# Minibinder variants against Cas2

The target was Cas2, a CRISPR-associated endoribonuclease from Thermoprotei. The binding site spanned a β-sheet bearing aliphatic, aromatic and polar side chains, along with nearby loops and the partly helical C-terminal stretch.

Target sequence: MVRVVVVYDIHDDEKRLRLAAKLKSIGLSRIQRSAFTGKLDSQRLKDLYRICEYFASDDRDIIHVFTLCGYDWSRRRAFGTYREVEQNVVIF

The starting binder had 90 residues and three helices: NDDADADASPEERRVIRLVVRIVLIALAMRRQARAWLRALGGTRPVRRFQRAYRRHLARMTRPGISIRRMLRAFRRLQRAFRRLVRAVNS

Structure prediction before any mutation:
């Protein structure tokens, strides 16, 4: 299980609503406008990446995914590893 | 307590919200810069900010980046954006 934080800027209103619905469907909860968080297993994390790749197809859109290591919270390194999937999807 | 895999504690939530806030503000700067690109074309100030934004992304995506480093990167981006605003308004 790994905690993720997803923050996005999606231009199209319909696409933005569908993205939010998809993020909820894999177990994430909204923490504010355009931001979701939750803990995901490896299967759901793969689903998250697929969702992000699909929804970040427009040059104007961008999705940031942060993976946070729960064990390392005491050192304030609240962010995981970077892995770029597409120019419009940033995975930390 | 090394084995504790806690739900978001109050401190974790505060950190998460801070990160979300600075990311959303950076995205708003990007959105505005792209709007100026469409309205004014690829002028030098706009292109300079686009490069600054790419560097900001590189800083923010470094493995193990600390909150302190994220805030420092954010302040650099804010300065670059203020330069763009001044150039557009001159």
């Amino acid at each position: 299980m790994v905690r993720v934080v997803v923050v996005y800027d999606i231009h199209d209103d319909e696409k933005r609503l569908r993205l939010a619905a998809k993020l909820k469907s894999i177990g994430l909860s909204r923490i504010q406008r355009s931001a979701f968080t939750g803990k995901l297993d490896s299967q759901r994390l793969k689903d998250l990446y697929r969702i992000c790749e699909y929804f970040a197809s427009d040059d104007r859109d961008i999705i940031h995914v942060f993976t946070l290591c729960g064990y390392d919270w005491s050192r304030r390194r609240a962010f995981g590893t970077y892995r770029e999937v597409e120019q419009n999807v940033v995975i930390f | 307590n090394d084995d504790a895999d806690a739900d978001a504690s109050p401190e974790e939530r505060r950190v998460i919200r801070l990160v979300v806030r600075i990311v959303l503000i950076a995205l708003a700067m990007r959105r505005q810069a792209r709007a100026w690109l469409r309205a004014l074309g690829g002028t030098r100030p706009v292109r300079r900010f686009q490069r600054a934004y790419r560097r900001h992304l590189a800083r923010m995506t470094r493995p193990g980046i600390s909150i302190r480093r994220m805030l420092r990167a954010f302040r650099r981006l804010q300065r670059a954006f203020r330069r763009l605003v001044r150039a557009v308004n001159s």

All complexes were modelled, and every effect on binding was predicted from those models rather than measured. Each step made one mutation in the working design, the best sequence up to that point, and only improvements were carried forward.

## Helices 1 and 2 and the target's sheet

In step 1, the variant with leucine in place of Met60 roughly matched the working design in predicted binding. On binder helix 2, methionine had rested on target Phe92, whereas leucine met target Phe66 in a shifted pose. Binder Tyr53 gained a hydrogen bond to target His64, while binder Leu27 left target Ile62. These exchanges apparently balanced, and Met60 stayed.

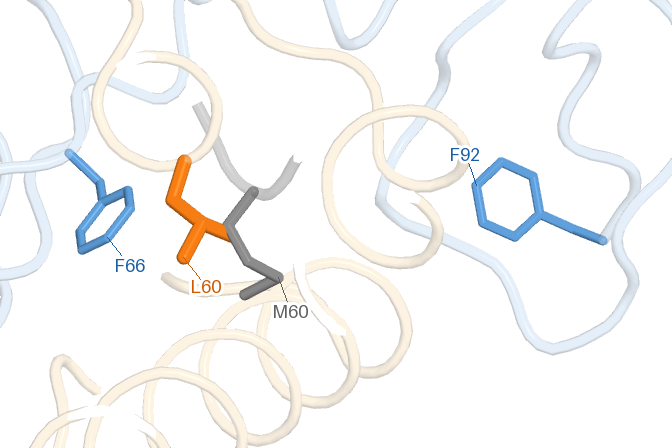
Leucine (orange) in place of Met60 (gray), with target Phe66 and Phe92 in blue. These views use one predicted model apiece and draw its polar contacts as dashes; the text follows the consensus of the predictions, so the two can differ.

Introduced in step 2, tyrosine in place of Glu11 left the computed affinity about the same. Neither side chain made lasting contact from this helix 1 position. The pose moved, adding packing between binder Arg31 and target Asp9 and between binder Leu57 and target Val90, but Glu11 was retained.

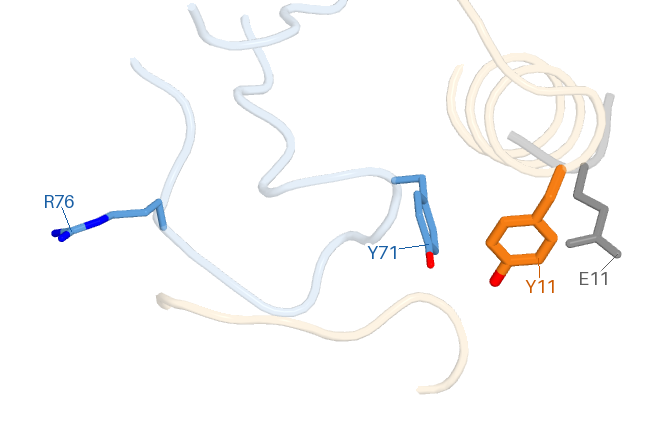
Tyrosine in place of Glu11, with target Tyr71 and Arg76.

Methionine in place of Leu57, in step 3, was predicted to benefit binding. Leucine on helix 2 had only grazed target Ile62, His64 and Val90, while methionine settled against His64, perhaps because its unbranched chain reached farther. In the shifted pose, binder Tyr53 packed against and hydrogen-bonded to the same histidine, and binder Thr61 met target Phe66, although binder Leu27 left target Ile62. Met57 entered the working design.

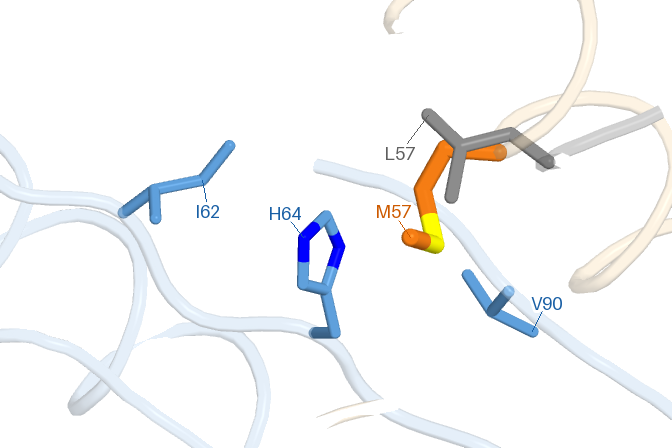
Methionine in place of Leu57, with target Ile62, His64 and Val90.

In step 4, the sequence containing isoleucine in place of Val23 was predicted to bind more loosely. Both residues lay against target Val7, His64 and Phe66 from helix 1, so the contacts alone did not explain the drop. The extra carbon may have crowded a close approach to the sheet. The mutation was dropped.

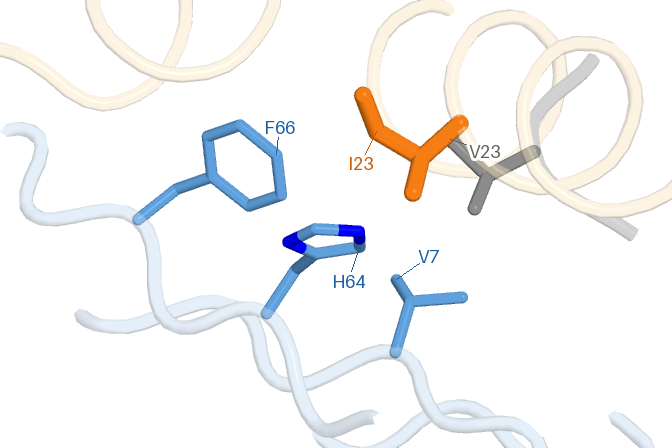
Isoleucine in place of Val23, with target Val7, His64 and Phe66.

Proline in place of binder Arg30, in step 5, made the modelled binder stick far less tightly. Arginine had hydrogen-bonded to the backbone of target Asp59 and Arg60 and leaned on target Ile62; proline held no stable contact. As the pose shifted, binder Val19 lost target Phe66, and binder Leu27 lost target Tyr8 and Asp9. Proline cannot donate hydrogen bonds and may also have distorted helix 1. The arginine stayed.

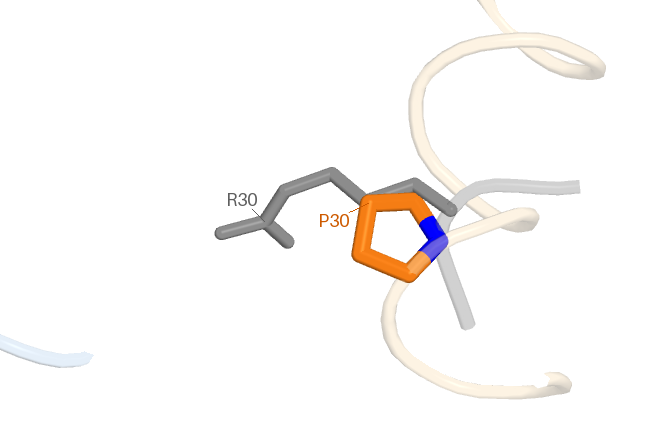
Proline in place of binder Arg30, with the old binder laid onto the new pose and no target residue near enough to draw.

## The rim of the site and the His64 patch

Step 6 put phenylalanine in place of Ile67, with no net effect on predicted binding. Isoleucine on helix 3 had only brushed target Val85, whereas the ring lay against target Trp73, Thr81 and Val85. Binder Val20 gained target Ile31, and binder Met70 gained target Trp73 as binder Glu12 lost it. Broader contact brought no clear advantage, and Ile67 remained.

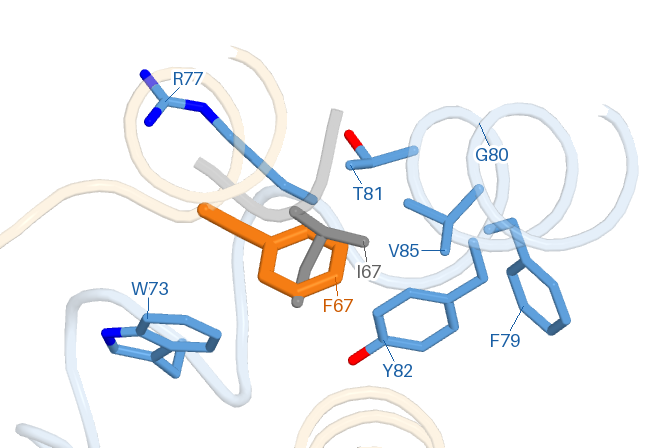
Phenylalanine in place of Ile67, with target residues including Trp73, Thr81 and Val85.

With histidine in place of Met57, the step 7 variant fell far below the working design in predicted binding. Histidine only skimmed target His64, where methionine had packed. The pose moved, binder Leu27 left target Tyr8, and binder Arg30 lost its hydrogen bonds to the target backbone. A rigid, polar ring probably could not reproduce methionine's flexible fit, and Met57 was kept.

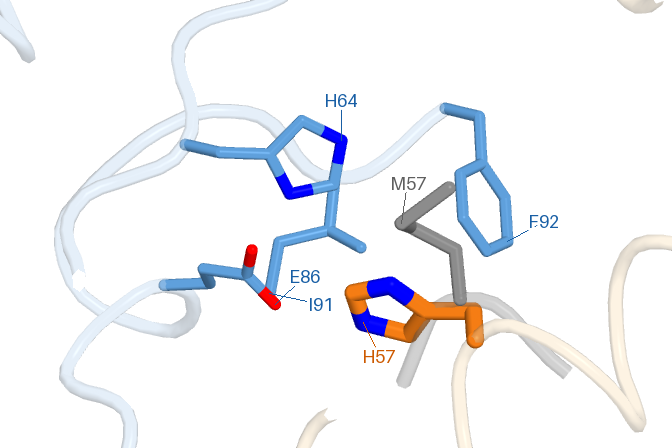
Histidine in place of Met57, with target His64, Glu86, Ile91 and Phe92.

Introduced in step 8, leucine in place of Asp5 improved the computed affinity. This residue in the binder's N-terminal loop exchanged a salt bridge with target Arg3 for a glancing contact with target Thr37, which hardly explained the gain. The benefit may have come from the shifted pose, in which binder Ala4 reached target Ile31. Leu5 was carried forward.

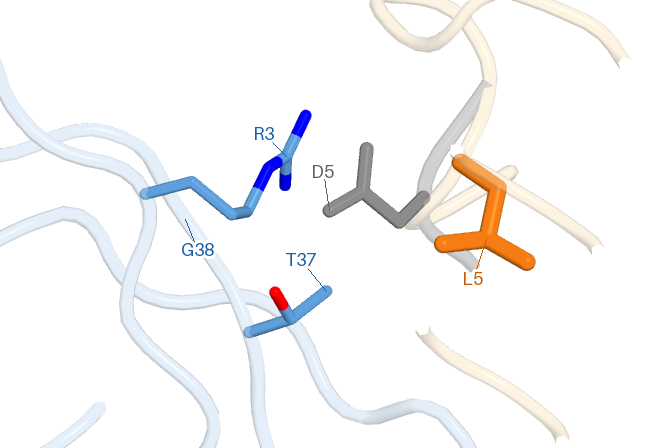
Leucine in place of Asp5, with target Arg3, Thr37 and Gly38.

Valine in place of Ile25, in step 9, was predicted to be neutral. The shorter helix 1 side chain still reached target Phe92, suggesting that isoleucine's extra carbon was dispensable. Binder Val15 also picked up target Tyr82. The working design kept Ile25.

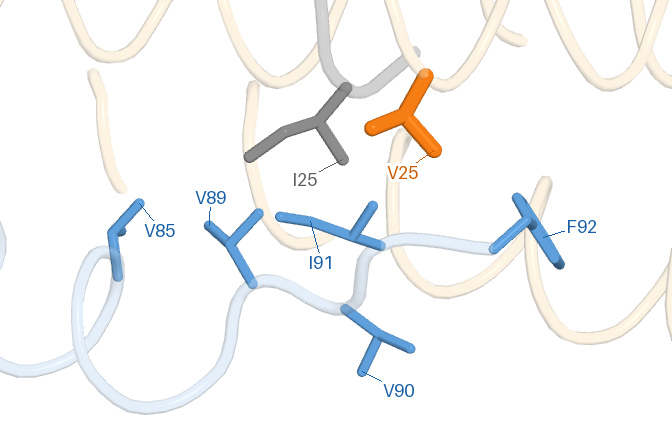
Valine in place of Ile25, with target residues including Val90, Ile91 and Phe92.

In step 10, the sequence containing phenylalanine in place of Gln78 bound about as tightly in the model. Neither residue engaged the target consistently from helix 3, so the ring apparently found no surface to bury against. Elsewhere, binder Leu27 gained target Val7. Gln78 stayed.

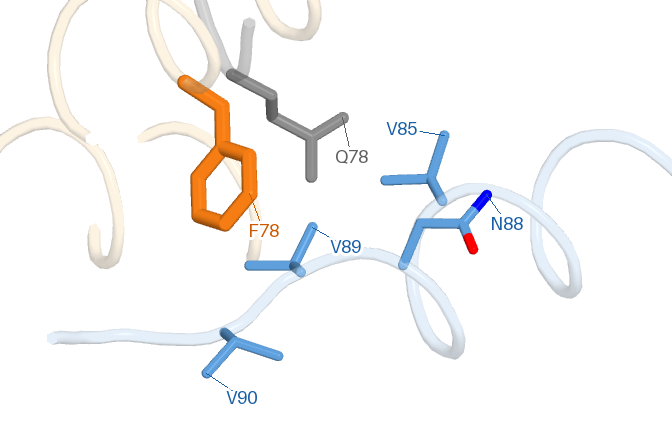
Phenylalanine in place of Gln78, with target Val85, Asn88, Val89 and Val90.

## The sheet around target Gln32 and Phe66

Methionine in place of Val20, in step 11, made the modelled binder stick much less tightly. Valine on helix 1 had sat against target Gln32 and Ala35. Methionine kept both and added target Ile31, but binder Leu27 came away from target Tyr8 and Asp9. The longer chain may have disturbed the seating of the helix farther along. It was not adopted.

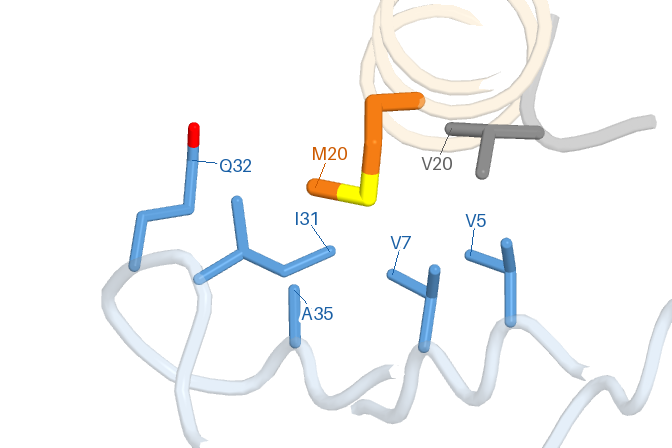
Methionine in place of Val20, with target residues including Ile31, Gln32 and Ala35.

Step 12 changed helix 2 with tyrosine in place of Thr61, and no net change in predicted binding followed. Tyrosine kept threonine's contact with target Phe66 and added target Ala78. In the shifted pose, binder Leu24 gained target Gln32, while binder Arg30 lost its hydrogen bond to target Asp59 and binder Met70 left target Phe66. Gains and losses seemed to cancel, and Thr61 remained.

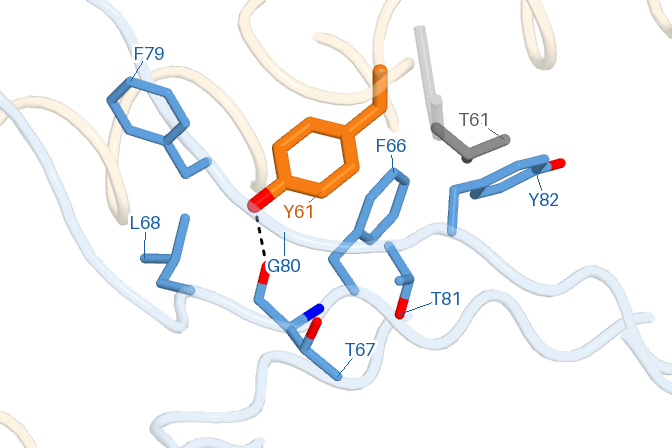
Tyrosine in place of Thr61, with the old binder laid onto the new pose and target residues including Phe66 and Tyr82.

In step 13, the variant with asparagine in place of Thr61 stood level with the working design in the predictions. Asparagine also rested on target Phe66; binder Met70 lost that ring, and binder Leu27 gained target Val7. Position 61 thus appeared tolerant of quite different sizes, and threonine was retained.

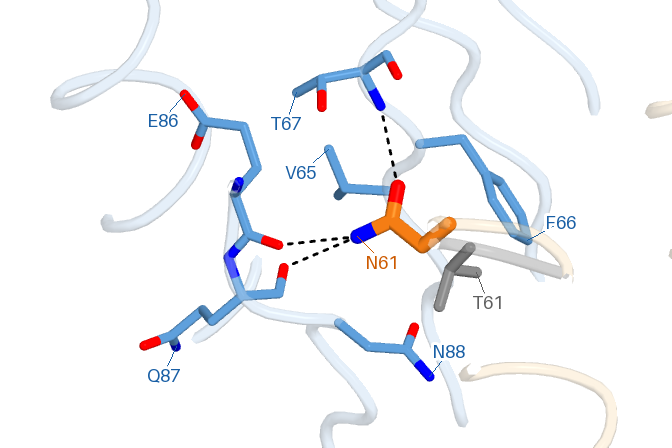
Asparagine in place of Thr61, with the old binder laid onto the new pose and target residues including Val65, Phe66 and Thr67.

Introduced in step 14, tyrosine in place of Met70 compromised the computed affinity. Methionine had reached target Phe66 from helix 3, but tyrosine found no lasting partner. The pose shifted, separating binder Thr61 from target Phe66 and breaking the bond from binder Arg30 to target Asp59. Some of these losses had been tolerated in step 12, so a poor fit of the stiff ring may have contributed. Met70 stayed.

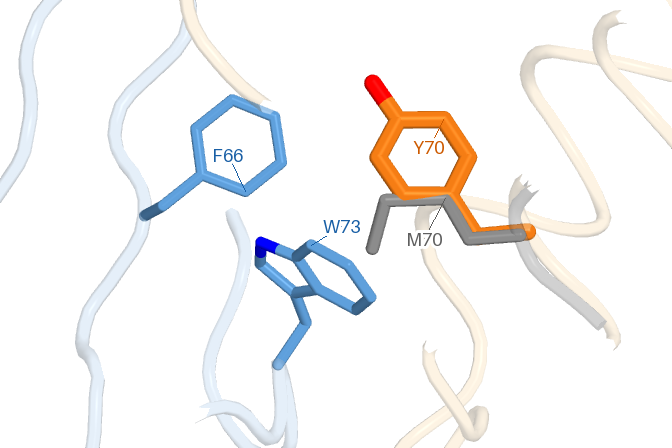
Tyrosine in place of Met70, with the old binder laid onto the new pose and target Phe66 and Trp73.

Glycine in place of Ala4, in step 15, was expected to be neutral for binding. Alanine in the binder's loop had touched target Ser29 and Ile31. Glycine instead formed a backbone-to-backbone hydrogen bond with the target's Arg30, while binder Leu5 took up target Ile31. The trade looked even, and Ala4 was kept.

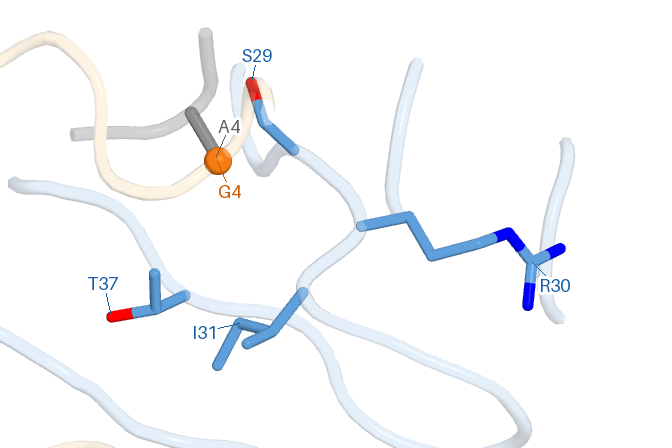
Glycine in place of Ala4, with target Ser29, Arg30, Ile31 and Thr37.

In step 16, the sequence containing glycine in place of Val23 was predicted to bind more tightly. Valine had pressed on target Val7, His64 and Phe66, whereas glycine only grazed Val7 and Phe66. Binder Leu5 and Val20 gained target Ile31, and binder Ile16 traded target Val5 for Thr37. Glycine usually costs helix stability, but together with the isoleucine result, this suggested that less bulk here let helix 1 sit better on the sheet. Gly23 joined the working design.

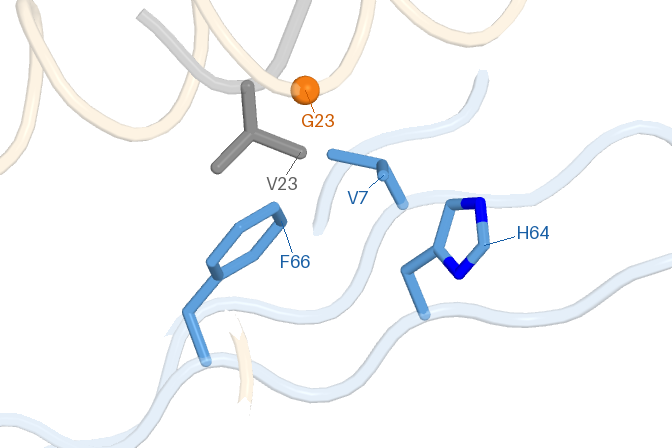
Glycine in place of Val23, with target Val7, His64 and Phe66.

## The target's C-terminal stretch

Valine in place of Arg75, in step 17, left the modelled binder sticking much as before. Arginine on helix 3 had made only marginal contact with target Val85, and valine made none that persisted, so there was probably little to lose. Arg75 remained.

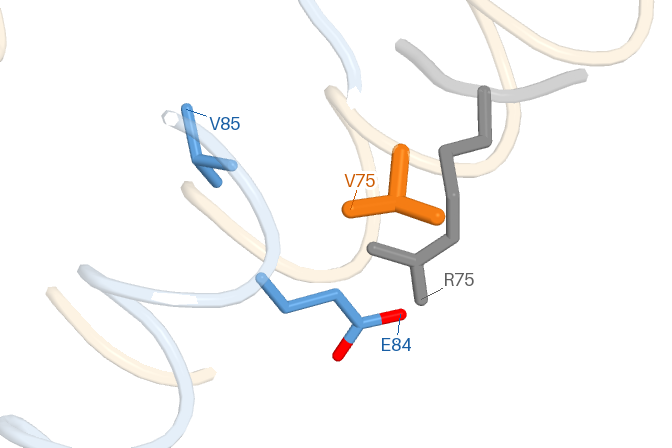
Valine in place of Arg75, with target Glu84 and Val85.

Step 18 put valine in place of Met29, with no overall effect on computed binding. Either hydrophobic side chain reached target Phe92 from helix 1. Binder Ile67 gained a backbone hydrogen bond to target Asp72, while binder Met60 left target Phe66. Met29 was retained.

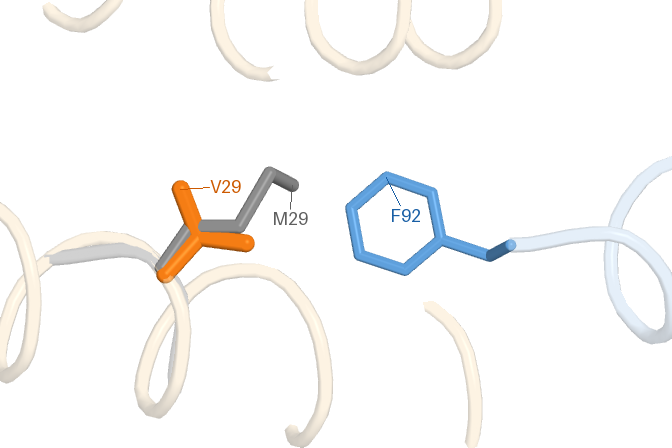
Valine in place of Met29, with target Phe92.

With phenylalanine in place of Leu18, the step 19 variant about equalled the working design in predicted binding. The ring on helix 1 kept leucine's contact with target Tyr82 and extended to target Val85, and binder Ile67 met target Thr81. This edge seemed to accept more bulk without rewarding it, and Leu18 stayed.

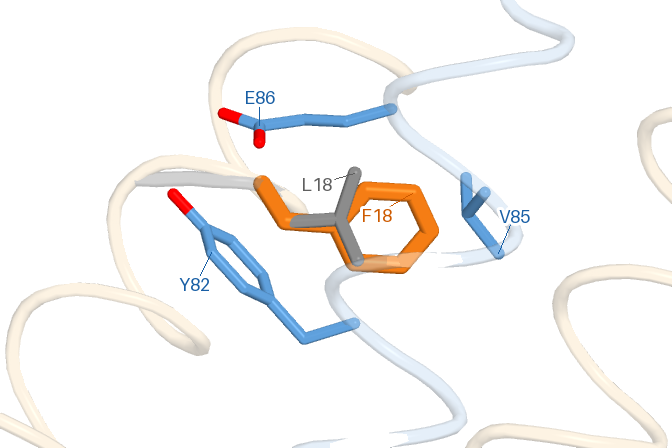
Phenylalanine in place of Leu18, with target Tyr82, Val85 and Glu86.

## The whole interface

The best design carried leucine in place of Asp5, glycine in place of Val23 and methionine in place of Leu57. Its predicted binding was far better than that of the start, and its interface was modelled with confidence.

Final sequence: NDDALADASPEERRVIRLVVRIGLIALAMRRQARAWLRALGGTRPVRRFQRAYRRHMARMTRPGISIRRMLRAFRRLQRAFRRLVRAVNS

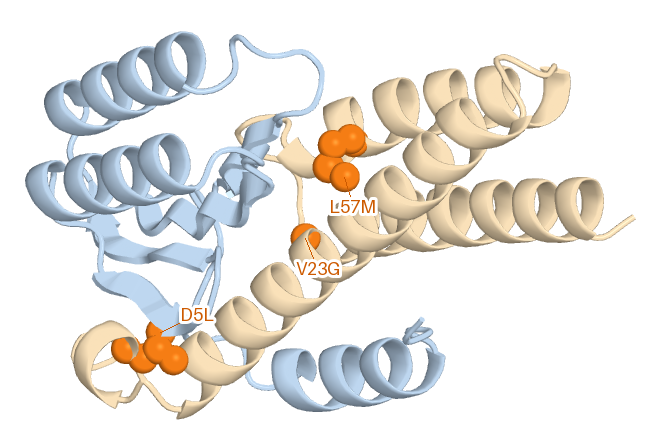
The final complex, with the target pale blue, the binder pale orange and the side chains that differ from the start as orange spheres.

The predictions favored a hydrophobic face on helix 1, with binder Ile16, Val19, Val20, Leu24 and Leu27 spread across the target's sheet. Compact residues suited the middle of that face: glycine ranked above valine and valine above isoleucine at position 23, and valine far above methionine at position 20. Farther along, binder Arg30 and Arg34 hydrogen-bonded to the target backbone around Asp59, and binder Arg31 paired with target Asp9, although only Arg30 was tested.

From the other helices, the predictions favored flexible, nonpolar methionine at binder positions 57 and 70, over the patch formed by target His64 and Phe66. In the binder's loop, they preferred leucine to aspartate at position 5, near target Ile31. The mutations tried at binder positions 4, 11, 18, 25, 29, 60, 61, 67, 75 and 78 made little difference, even when they added contacts. The changes to avoid, by these predictions, were extra bulk at 20 or 23, proline at 30, histidine at 57 and tyrosine at 70.